A phenylalanine stood out at the binding site of this ATPase from an unclassified Rhodanobacter: an aromatic ring on a helix, with an arginine and a glutamine for neighbours. Another helical stretch mixed charged and hydrophobic side chains, and loops supplied a glutamate, a proline and a leucine.

The target sequence was: MIASTFEYVAYIRTNPDKLWLLLTEPRFIAQYWFGMRCESQWTPGSSWELLSADGQVFDSGTIVEAEPLRWLSIRWQHQLKPELRAEGPSHCTMQLEPSGTAVKLTITHSIDRSPSKLIEAVSAGWPKVVSNLKSLLETGLVALMEPYPANPSRAGLPATH

The starting design, an 80-residue minibinder, was: SYLLAIFPINSKALDSFAEIFESSGGDPEAARAQIRSAVRKKASEKGLDTDSEEFQKDLEPFLDFILEVVKDIAEQQKAQ

Here is the predicted structure of the unmutated complex.
Amino acid sequence: MIASTFEYVAYIRTNPDKLWLLLTEPRFIAQYWFGMRCESQWTPGSSWELLSADGQVFDSGTIVEAEPLRWLSIRWQHQLKPELRAEGPSHCTMQLEPSGTAVKLTITHSIDRSPSKLIEAVSAGWPKVVSNLKSLLETGLVALMEPYPANPSRAGLPATH
Amino acid sequence: SYLLAIFPINSKALDSFAEIFESSGGDPEAARAQIRSAVRKKASEKGLDTDSEEFQKDLEPFLDFILEVVKDIAEQQKAQ
């Protein structure tokens, strides 16, 4: 059985210190991730959760690796939509690489199944989240002003993306 | 920065630095002195030589970063 993988690359005019902070601090995550609450100790073995503002659990999991300023690896389990939850755990990595006056951010999301509805869903969500993250870091404003995902306009999309 | 790799900033640290900034009346230089003292104390508690050239070279850029972040937090709170 073949894995399904999504990869997204963005170059962001920032430094690794600031990008890492925005990836890991709940008060900033809520700004670019449509009001979602994300908390973790960001240490290997610690829990990780993504919740709506009203406390509904969208995703949960475990930090597998965390190298500050360079690398995050998360064992990721979707919890909200039963058909996505049934696909089981997936793996998400975030890599930060300095590139001149920018940082290259690579997000990779994979699951050991093909095809995968989860990967289709995150392929739609990650570009929106990363576009907001980039705009927030570069301009102080998010690119997408829509409400957080609890009110999605599309059928079949996971609420977290 | 070397110090950010050793001292990952978490929510508690940000809250503490933001409180120092606010209690200084939003004066970055007064806040910087207090934050410098807090950082040196924490580094010493973790066994770092706060008098070393390596530590001193990274300290001021680290404080620049912290002040930028807490200033952004204070500005966002005013806009609400």
């Amino acid at each position: 059985m073949i894995a399904s993988t999504f990869e997204y690359v963005a170059y962001i005019r920032t430094n690794p210190d600031k990008l890492w902070l925005l990836l890991t601090e709940p008060r900033f995550i809520a700004q670019y991730w449509f009001g979602m609450r994300c908390e973790s100790q960001w240490t290997p073995g610690s829990s990780w959760e993504l919740l709506s503002a009203d406390g509904q659990v969208f995703d949960s999991g475990t930090i597998v690796e965390a190298e500050p300023l360079r690398w995050l690896s998360i064992r990721w389990q979707h919890q909200l939509k039963p058909e996505l939850r049934a696909e089981g755990p997936s793996h998400c990595t975030m890599q930060l690489e300095p590139s001149g006056t920018a940082v290259k951010l690579t997000i990779t999301h994979s699951i050991d199944r093909s095809p995968s509805k989860l990967i289709e869903a995150v392929s739609a969500g990650w570009p929106k989240v990363v576009s907001n993250l980039k705009s927030l870091l570069e301009t102080g404003l998010v690119a997408l002003m829509e409400p957080y995902p609890a009110n999605p306009s599309r059928a079949g999309l996971p609420a977290t993306h | 920065s070397y110090l950010l790799a050793i001292f990952p900033i978490n929510s508690k640290a940000l809250d503490s630095f933001a409180e120092i900034f606010e209690s200084s009346g939003g004066d970055p230089e007064a806040a910087r002195a207090q934050i410098r003292s807090a950082v040196r104390k924490k580094a010493s508690e973790k066994g770092l030589d706060t008098d070393s050239e390596e530590f001193q070279k990274d300290l001021e850029p680290f404080l620049d970063f912290i002040l930028e972040v807490v200033k952004d937090i204070a500005e966002q709170q005013k806009a609400q």

Nothing here was measured: every structure was predicted, and every effect on binding was a computational judgement of the modelled interface.

In the starting model, the binder's fourth helix laid Phe65, Val69 and Ile73 across target Leu21 and Phe28, while its Glu68 and Asp72 formed salt bridges with target Lys18. The binder's amino-terminal stretch met target Asp17 and Pro68, and its second helix met target Glu25 and Arg27. A script chose the edits, making each mutant from the best design so far.

## Mutant 1

Gln76→Met improved the modelled interface. On the binder's fourth helix, the glutamine had formed a hydrogen bond with target Gln31. Methionine gave up that bond but lay against both Gln31 and Phe28 of the target. A flexible thioether fits well against an aromatic ring, and covering the ring was probably worth more than a polar contact that water could replace. Met76 was carried forward.

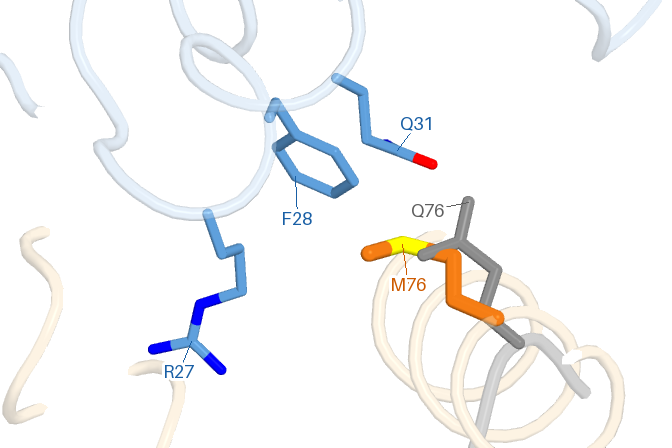
Gln76→Met beside target Arg27, Phe28 and Gln31, with the old side chain gray, the new one orange and the target's residues blue. Throughout, dashed lines are the polar contacts of just the one model drawn; the text counts only contacts that most of the models share.

## Mutant 2

Asp51→Lys + Glu75→Ala + Met76→Gln ranked lower than the best design so far. Binder positions 51, in a loop, and 75, on the fourth helix, had no lasting contact with the target before or after. Glutamine at 76 recovered its hydrogen bond to target Gln31 but lost touch with Phe28, making this reversal the likeliest cause.

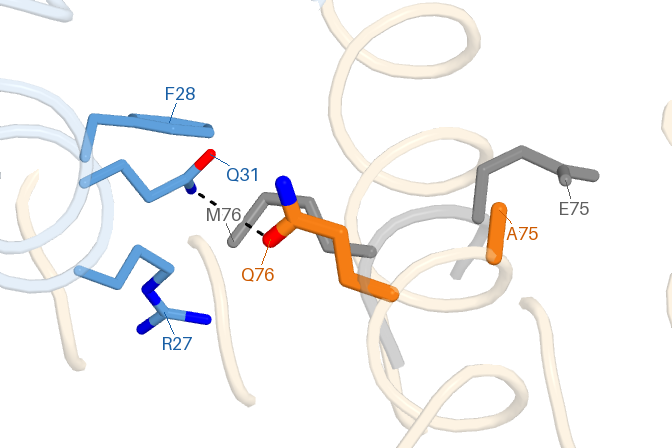
Met76→Gln and Glu75→Ala, with target Arg27, Phe28 and Gln31.

## Mutant 3

With Ser11→Ala + Leu14→Phe + Val69→Ile, the modelled interface deteriorated sharply. On the second helix, Ser11 had hydrogen-bonded to target Glu25 and Arg27, and Leu14 had rested against the same pair. Val69, on the fourth, had fitted against target Leu21 and Phe28. The mutant could not be placed reliably, so its contacts were unknown. Either the missing hydroxyl or crowding by the larger side chains could have been responsible.

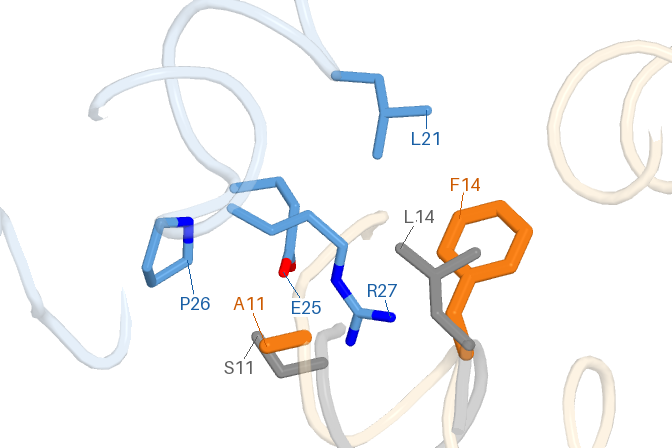
Ser11→Ala and Leu14→Phe, overlaid on the earlier design's pose near target Leu21, Glu25, Pro26 and Arg27.

## Mutant 4

Ala5→Leu + Met76→Gln ranked lower. On the first helix, alanine had only grazed target Pro68 and Leu69, whereas leucine settled against them. Glutamine at 76 again traded contact with target Phe28 for a hydrogen bond to Gln31. Whatever the leucine offered, it apparently did not make up for uncovering the ring.

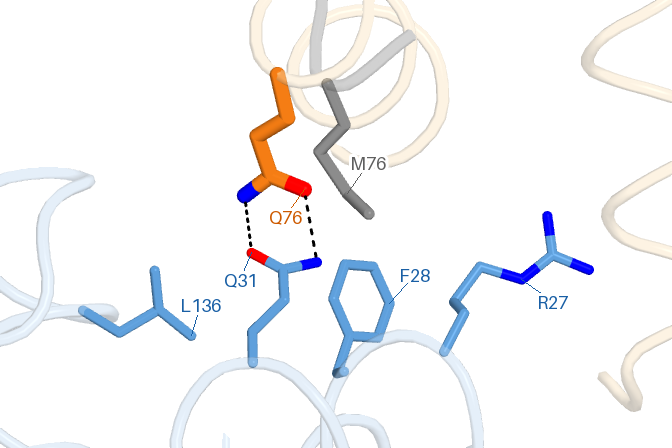
Met76→Gln among target Arg27, Phe28, Gln31 and Leu136.

## Mutant 5

The single edit Phe65→Arg ranked far lower. The binder's ring, on the fourth helix, had lain against target Asp17, Lys18 and Leu21, and without it no dependable binding arrangement emerged. Although arginine might in principle pair with the aspartate, it would also bring positive charge beside the lysine and leucine. This patch seemed to call for a nonpolar partner despite its charged residues.

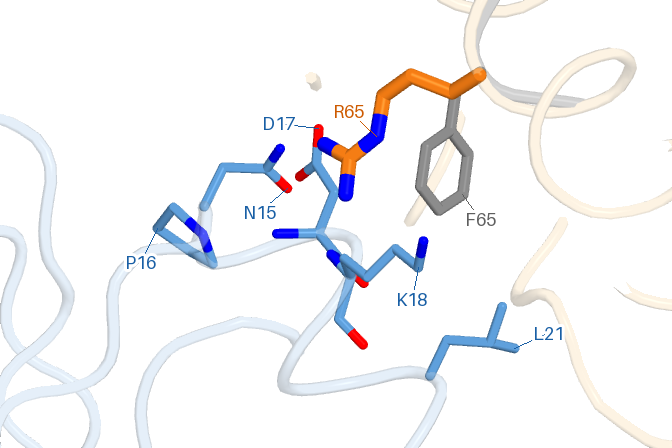
Phe65→Arg, superimposed on the earlier design's pose beside target Asp17, Lys18 and Leu21.

## Mutant 6

Ala5→Asn + Asp15→Ile + Phe65→Leu caused a large deterioration of the modelled interface and left the binder's position uncertain. Isoleucine could not keep the salt bridge from Asp15, on the second helix, to target Arg27. Asparagine would bring a polar amide near the target's hydrophobic Pro68 and Leu69, and leucine would offer less surface to target Leu21. The effects could not be separated here.

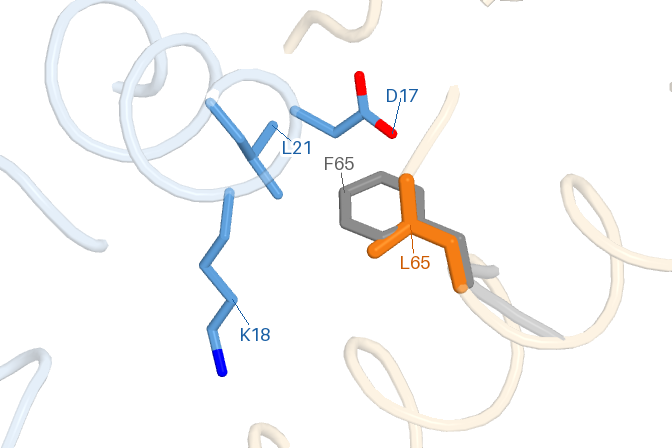
Phe65→Leu, set on the earlier design's pose with target Asp17, Lys18 and Leu21.

## Mutant 7

Ala5→Leu + Glu68→Lys ranked much lower, and yielded no trustworthy placement. Leucine at binder position 5 had been compatible with a defined complex in mutant 4, so suspicion fell on the charge reversal in the fourth helix. Glu68 had formed a salt bridge with target Lys18, which a lysine would be expected to repel.

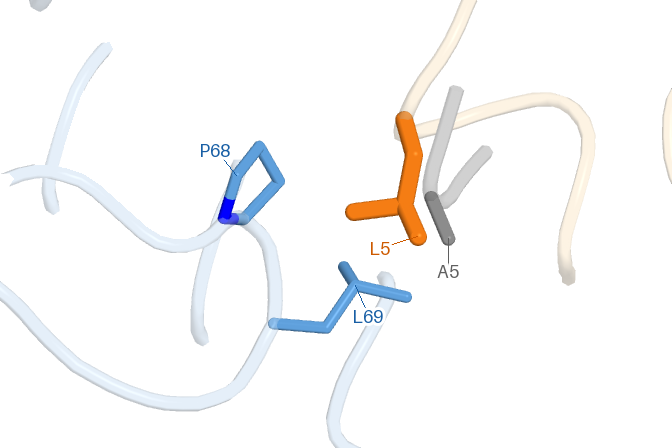
Ala5→Leu, overlaid on the earlier design's pose next to target Pro68 and Leu69.

## Mutant 8

With Leu4→Tyr + Ile73→Leu, the modelled interface improved. On the first helix, Leu4 had touched only target Asp17, while the larger tyrosine also reached Trp20 and Leu69. On the fourth helix, Ile73 had leaned on target Arg27 in the best design so far; leucine, which branches farther from the backbone, reached Phe28 as well.

Elsewhere, binder Asp72 came against target Phe28 and binder Ser1 gained a hydrogen bond to target Asp17, while binder Ser11 and Leu14 lost their contacts with target Arg27. Both edits plausibly helped by covering hydrophobic surface, though neither was tested alone. Both were carried forward.

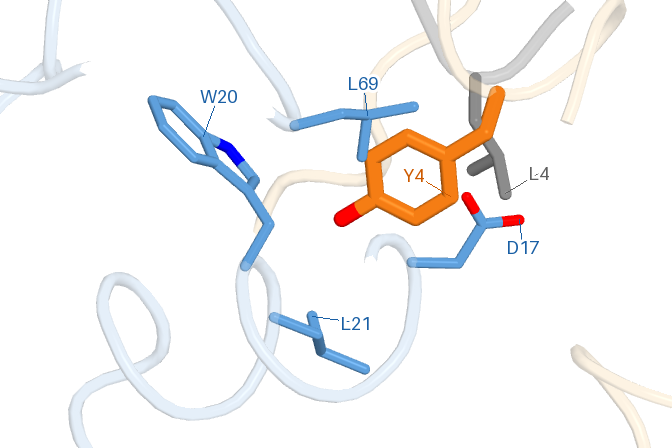
Leu4→Tyr, with target Asp17, Trp20, Leu21 and Leu69.

## Mutant 9

Ser1→Asn + Asp72→Gly + Gln80→Tyr ranked far below the best design so far, with no reliable model of the complex. The terminal Ser1 had hydrogen-bonded to target Asp17, and Asp72 had paired with target Lys18 while touching Phe28. Gln80, at the binder's other end, had no regular partner. Glycine both removes a side chain and tends to destabilize helices, so it was a plausible cause, as was the loss of the serine.

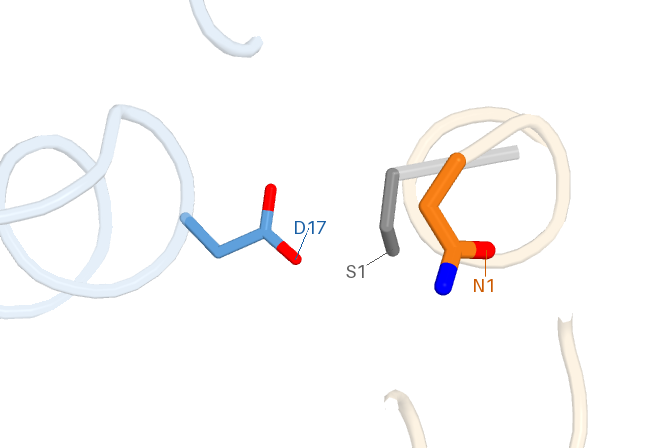
Ser1→Asn, placed on the earlier design's pose beside target Asp17.

## Mutant 10

The modelled interface deteriorated greatly with Pro8→Thr + Ile9→Lys + Gln80→Pro. In the loop after the binder's first helix, Pro8 had rested on target Pro68 and Ile9 had brushed target Leu21. Neither replacement held a contact, and position 80 remained uninvolved. Binder Ser1 also lost its hydrogen bonding to target Asp17, although binder Glu68 gained packing against target Lys18. The rigid, nonpolar loop may have helped to position the whole amino-terminal segment.

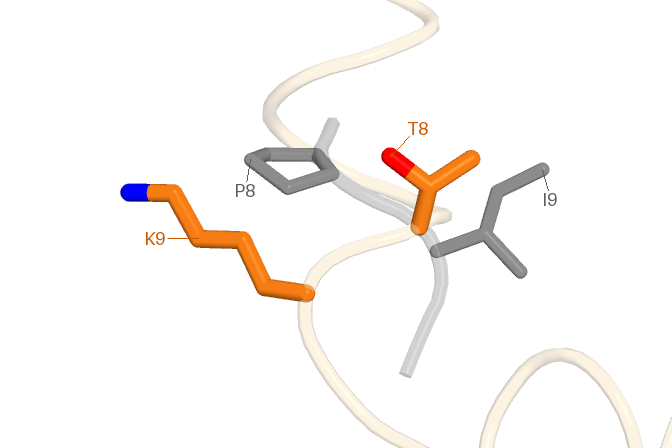
Pro8→Thr and Ile9→Lys, with the old binder overlaid on the new pose and no target residue near enough to draw.

## Mutant 11

Phe65→Asn + Val69→Phe + Gln80→His ranked far lower, and the prediction did not settle on a placement. Phe65 and Val69, a helical turn apart on the binder, had together covered target Leu21. Asparagine probably supplied too little nonpolar surface, and phenylalanine may have been too bulky for the space by target Leu21 and Phe28. The terminal edit removed no persistent contact.

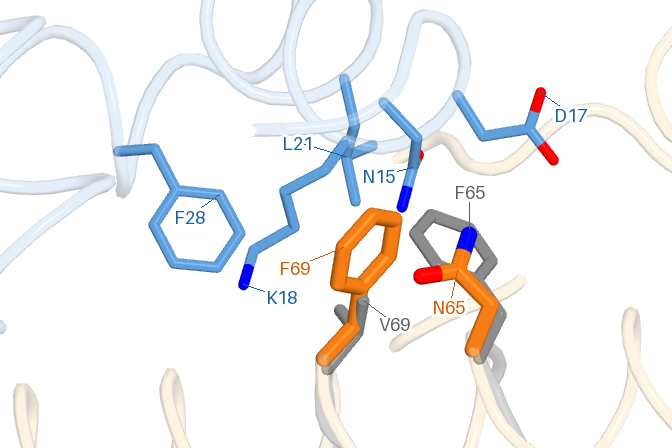
Val69→Phe and Phe65→Asn, superimposed on the earlier design's pose near target Asp17, Lys18, Leu21 and Phe28.

## Mutant 12

Tyr4→Glu + Asp15→Asn brought a steep deterioration of the modelled interface, leaving the binding geometry unresolved. Glutamate would put a negative charge beside target Asp17, in place of a ring that had covered target Trp20 and Leu69. Asparagine kept the shape of binder Asp15 but lacked the charge for its salt bridge to target Arg27. Either change might have been enough.

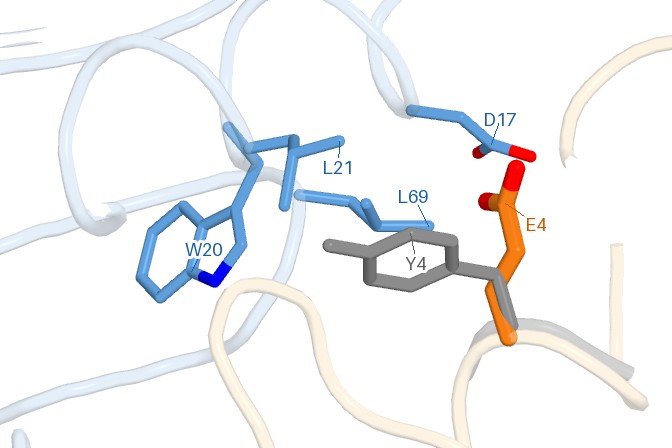
Tyr4→Glu, set on the earlier design's pose among target Asp17, Trp20, Leu21 and Leu69.

## Mutant 13

Tyr4→Phe + Phe65→Trp + Val69→Ala ranked much lower. Binder Phe4 lay against target Pro68 and Leu69, away from Asp17 and Trp20. Binder Trp65 hydrogen-bonded to the backbone of target Asp17 but lost Lys18, and binder Ala69 kept target Leu21 but fell short of Phe28.

The binder's Ser1 and Pro8 also lost their partners, while its Asn10 found a hydrogen bond to target Gln41. Such scattered changes suggested that the binder had shifted, perhaps because a larger side chain and a smaller one had reshaped the face of its fourth helix.

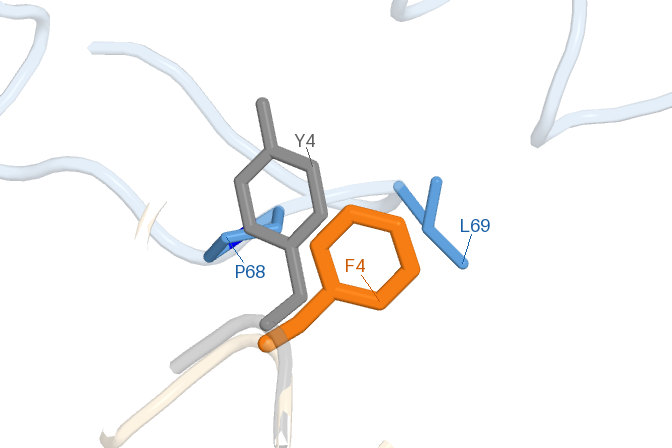
Tyr4→Phe near target Pro68 and Leu69, with the old binder overlaid on the new pose.

## Mutant 14

Ile6→Gln + Phe7→Leu + Phe65→Leu ranked higher. Binder positions 6 and 7, where the first helix ran into a loop, made no sustained target contact in either form. Leu65 stayed against target Asp17 and Lys18 but gave up Leu21, on which binder Ile9 now rested. Binder Asp72 lost its salt bridge to target Lys18.

The smaller, still nonpolar leucine may have let its neighbours repack, but the contacts did not fully explain the gain or assign it to one edit. The result did suggest that mutant 6 had suffered mainly from its other edits, although the background differed. All three edits were carried forward.

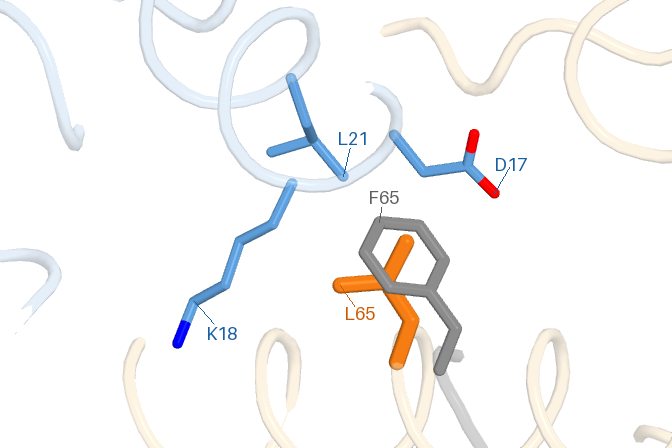
Phe65→Leu beside target Asp17, Lys18 and Leu21.

## Mutant 15

With Tyr4→Phe + Leu73→Ser, the modelled interface deteriorated severely. Phenylalanine kept the tyrosine's contacts with target Asp17, Trp20 and Leu69, though not the one it had by then acquired with Leu21. Serine lost target Phe28 and scarcely reached Arg27. Binder Asp72 and Met76 also came away from that ring, and Met76 from target Arg27, which binder Leu14 touched again. The uncovering of target Phe28 seemed the larger problem, but a role for the tyrosine hydroxyl could not be excluded.

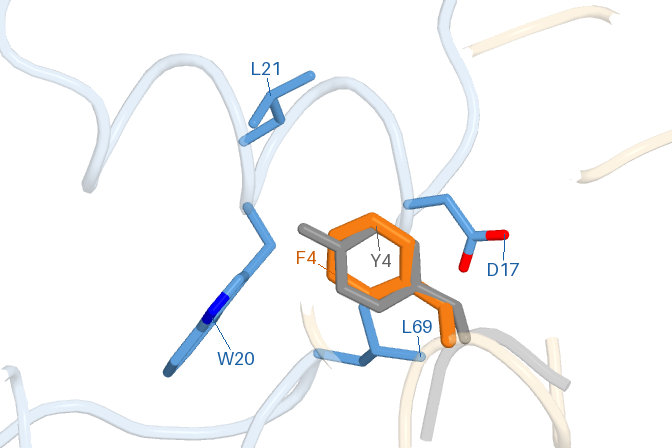
Tyr4→Phe, with target Asp17, Trp20, Leu21 and Leu69.

## Mutant 16

Ser16→Lys + Phe21→Tyr + Gln56→Lys ranked about level with the best design so far and was not kept. Binder positions 16 and 21, on the second helix, and 56, on the fourth, did not consistently engage the target before or after. That probably explained why added charge and polarity made so little difference.

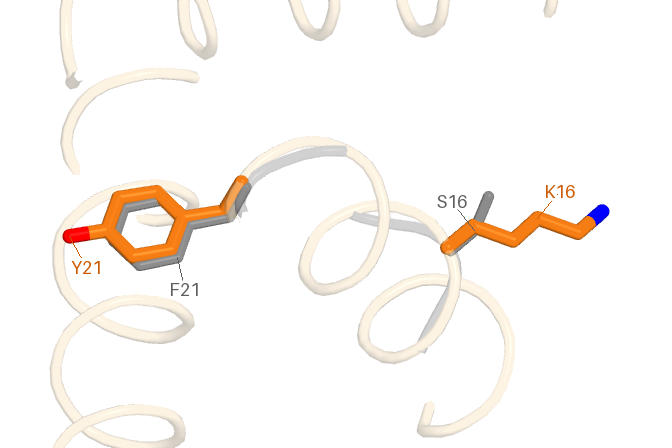
Ser16→Lys and Phe21→Tyr, with no target residue close enough to be shown.

## Mutant 17

Ile9→Leu + Asp72→Glu + Leu73→His ranked far lower. Binder Leu9 preserved the loop's contact with target Leu21. Glu72 restored the salt bridge to target Lys18 but left Phe28, while the more polar His73 lost Phe28 and only skimmed Arg27. Binder Met76 withdrew from target Arg27 and Phe28 too.

On the second helix, Ser11 gained backbone hydrogen bonds to target Glu25 and Arg27, and Leu14 regained contact with that arginine. These additions apparently could not offset the exposure of target Phe28, a loss shared with mutant 15.

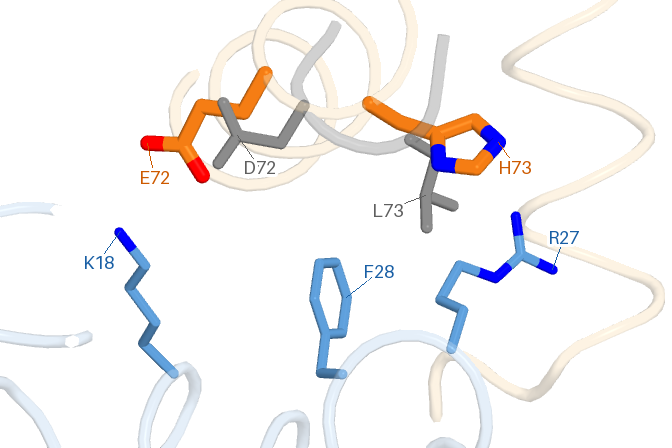
Leu73→His and Asp72→Glu, with target Lys18, Arg27 and Phe28.

## The final design

Mutant 14 was the best design overall. It ranked far higher than the start, and its interface was predicted with confidence. It carried Leu4→Tyr + Ile6→Gln + Phe7→Leu + Phe65→Leu + Ile73→Leu + Gln76→Met.

Its sequence was: SYLYAQLPINSKALDSFAEIFESSGGDPEAARAQIRSAVRKKASEKGLDTDSEEFQKDLEPFLDLILEVVKDLAEMQKAQ

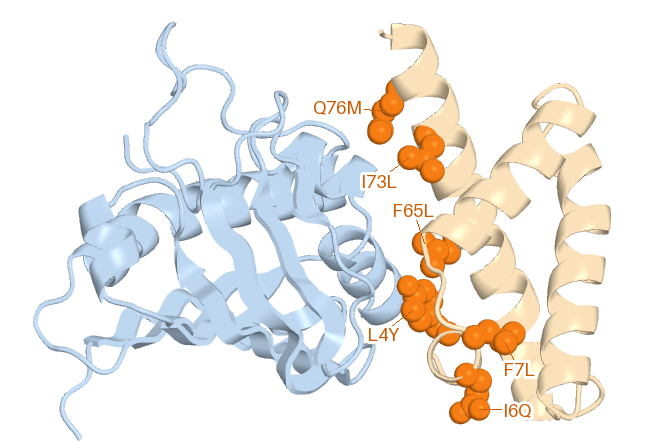
The whole final complex, with the target pale blue, the binder pale orange and the side chains that differ from the start as orange spheres.

## What the target asked of a binder

The predictions favored nonpolar cover for target Phe28, supplied by Val69, Leu73 and Met76 on the binder's fourth helix. Of the retained edits, only methionine's advantage over glutamine was shown in isolation. Around target Asp17, Lys18, Trp20 and Leu21, they favored tyrosine at binder position 4 and leucine or phenylalanine at 65, supported by a loop containing Pro8 and Ile9. The highest-ranking designs also kept a polar rim, in which binder Ser1, Ser11, Asp15 and Glu68 met target Asp17, Glu25, Arg27 and Lys18, respectively.

The predictions disfavored arginine at binder position 65. On the less direct evidence of combined edits, they also disfavored polar residues at 73, a negative charge at 4, a change of size at 69, glycine at 72, polar replacements at 8 and 9, and loss of the negative charge at 15 or 68. Wherever a mutant gained a hydrogen bond or salt bridge while giving up packing against target Phe28, its modelled interface ranked lower.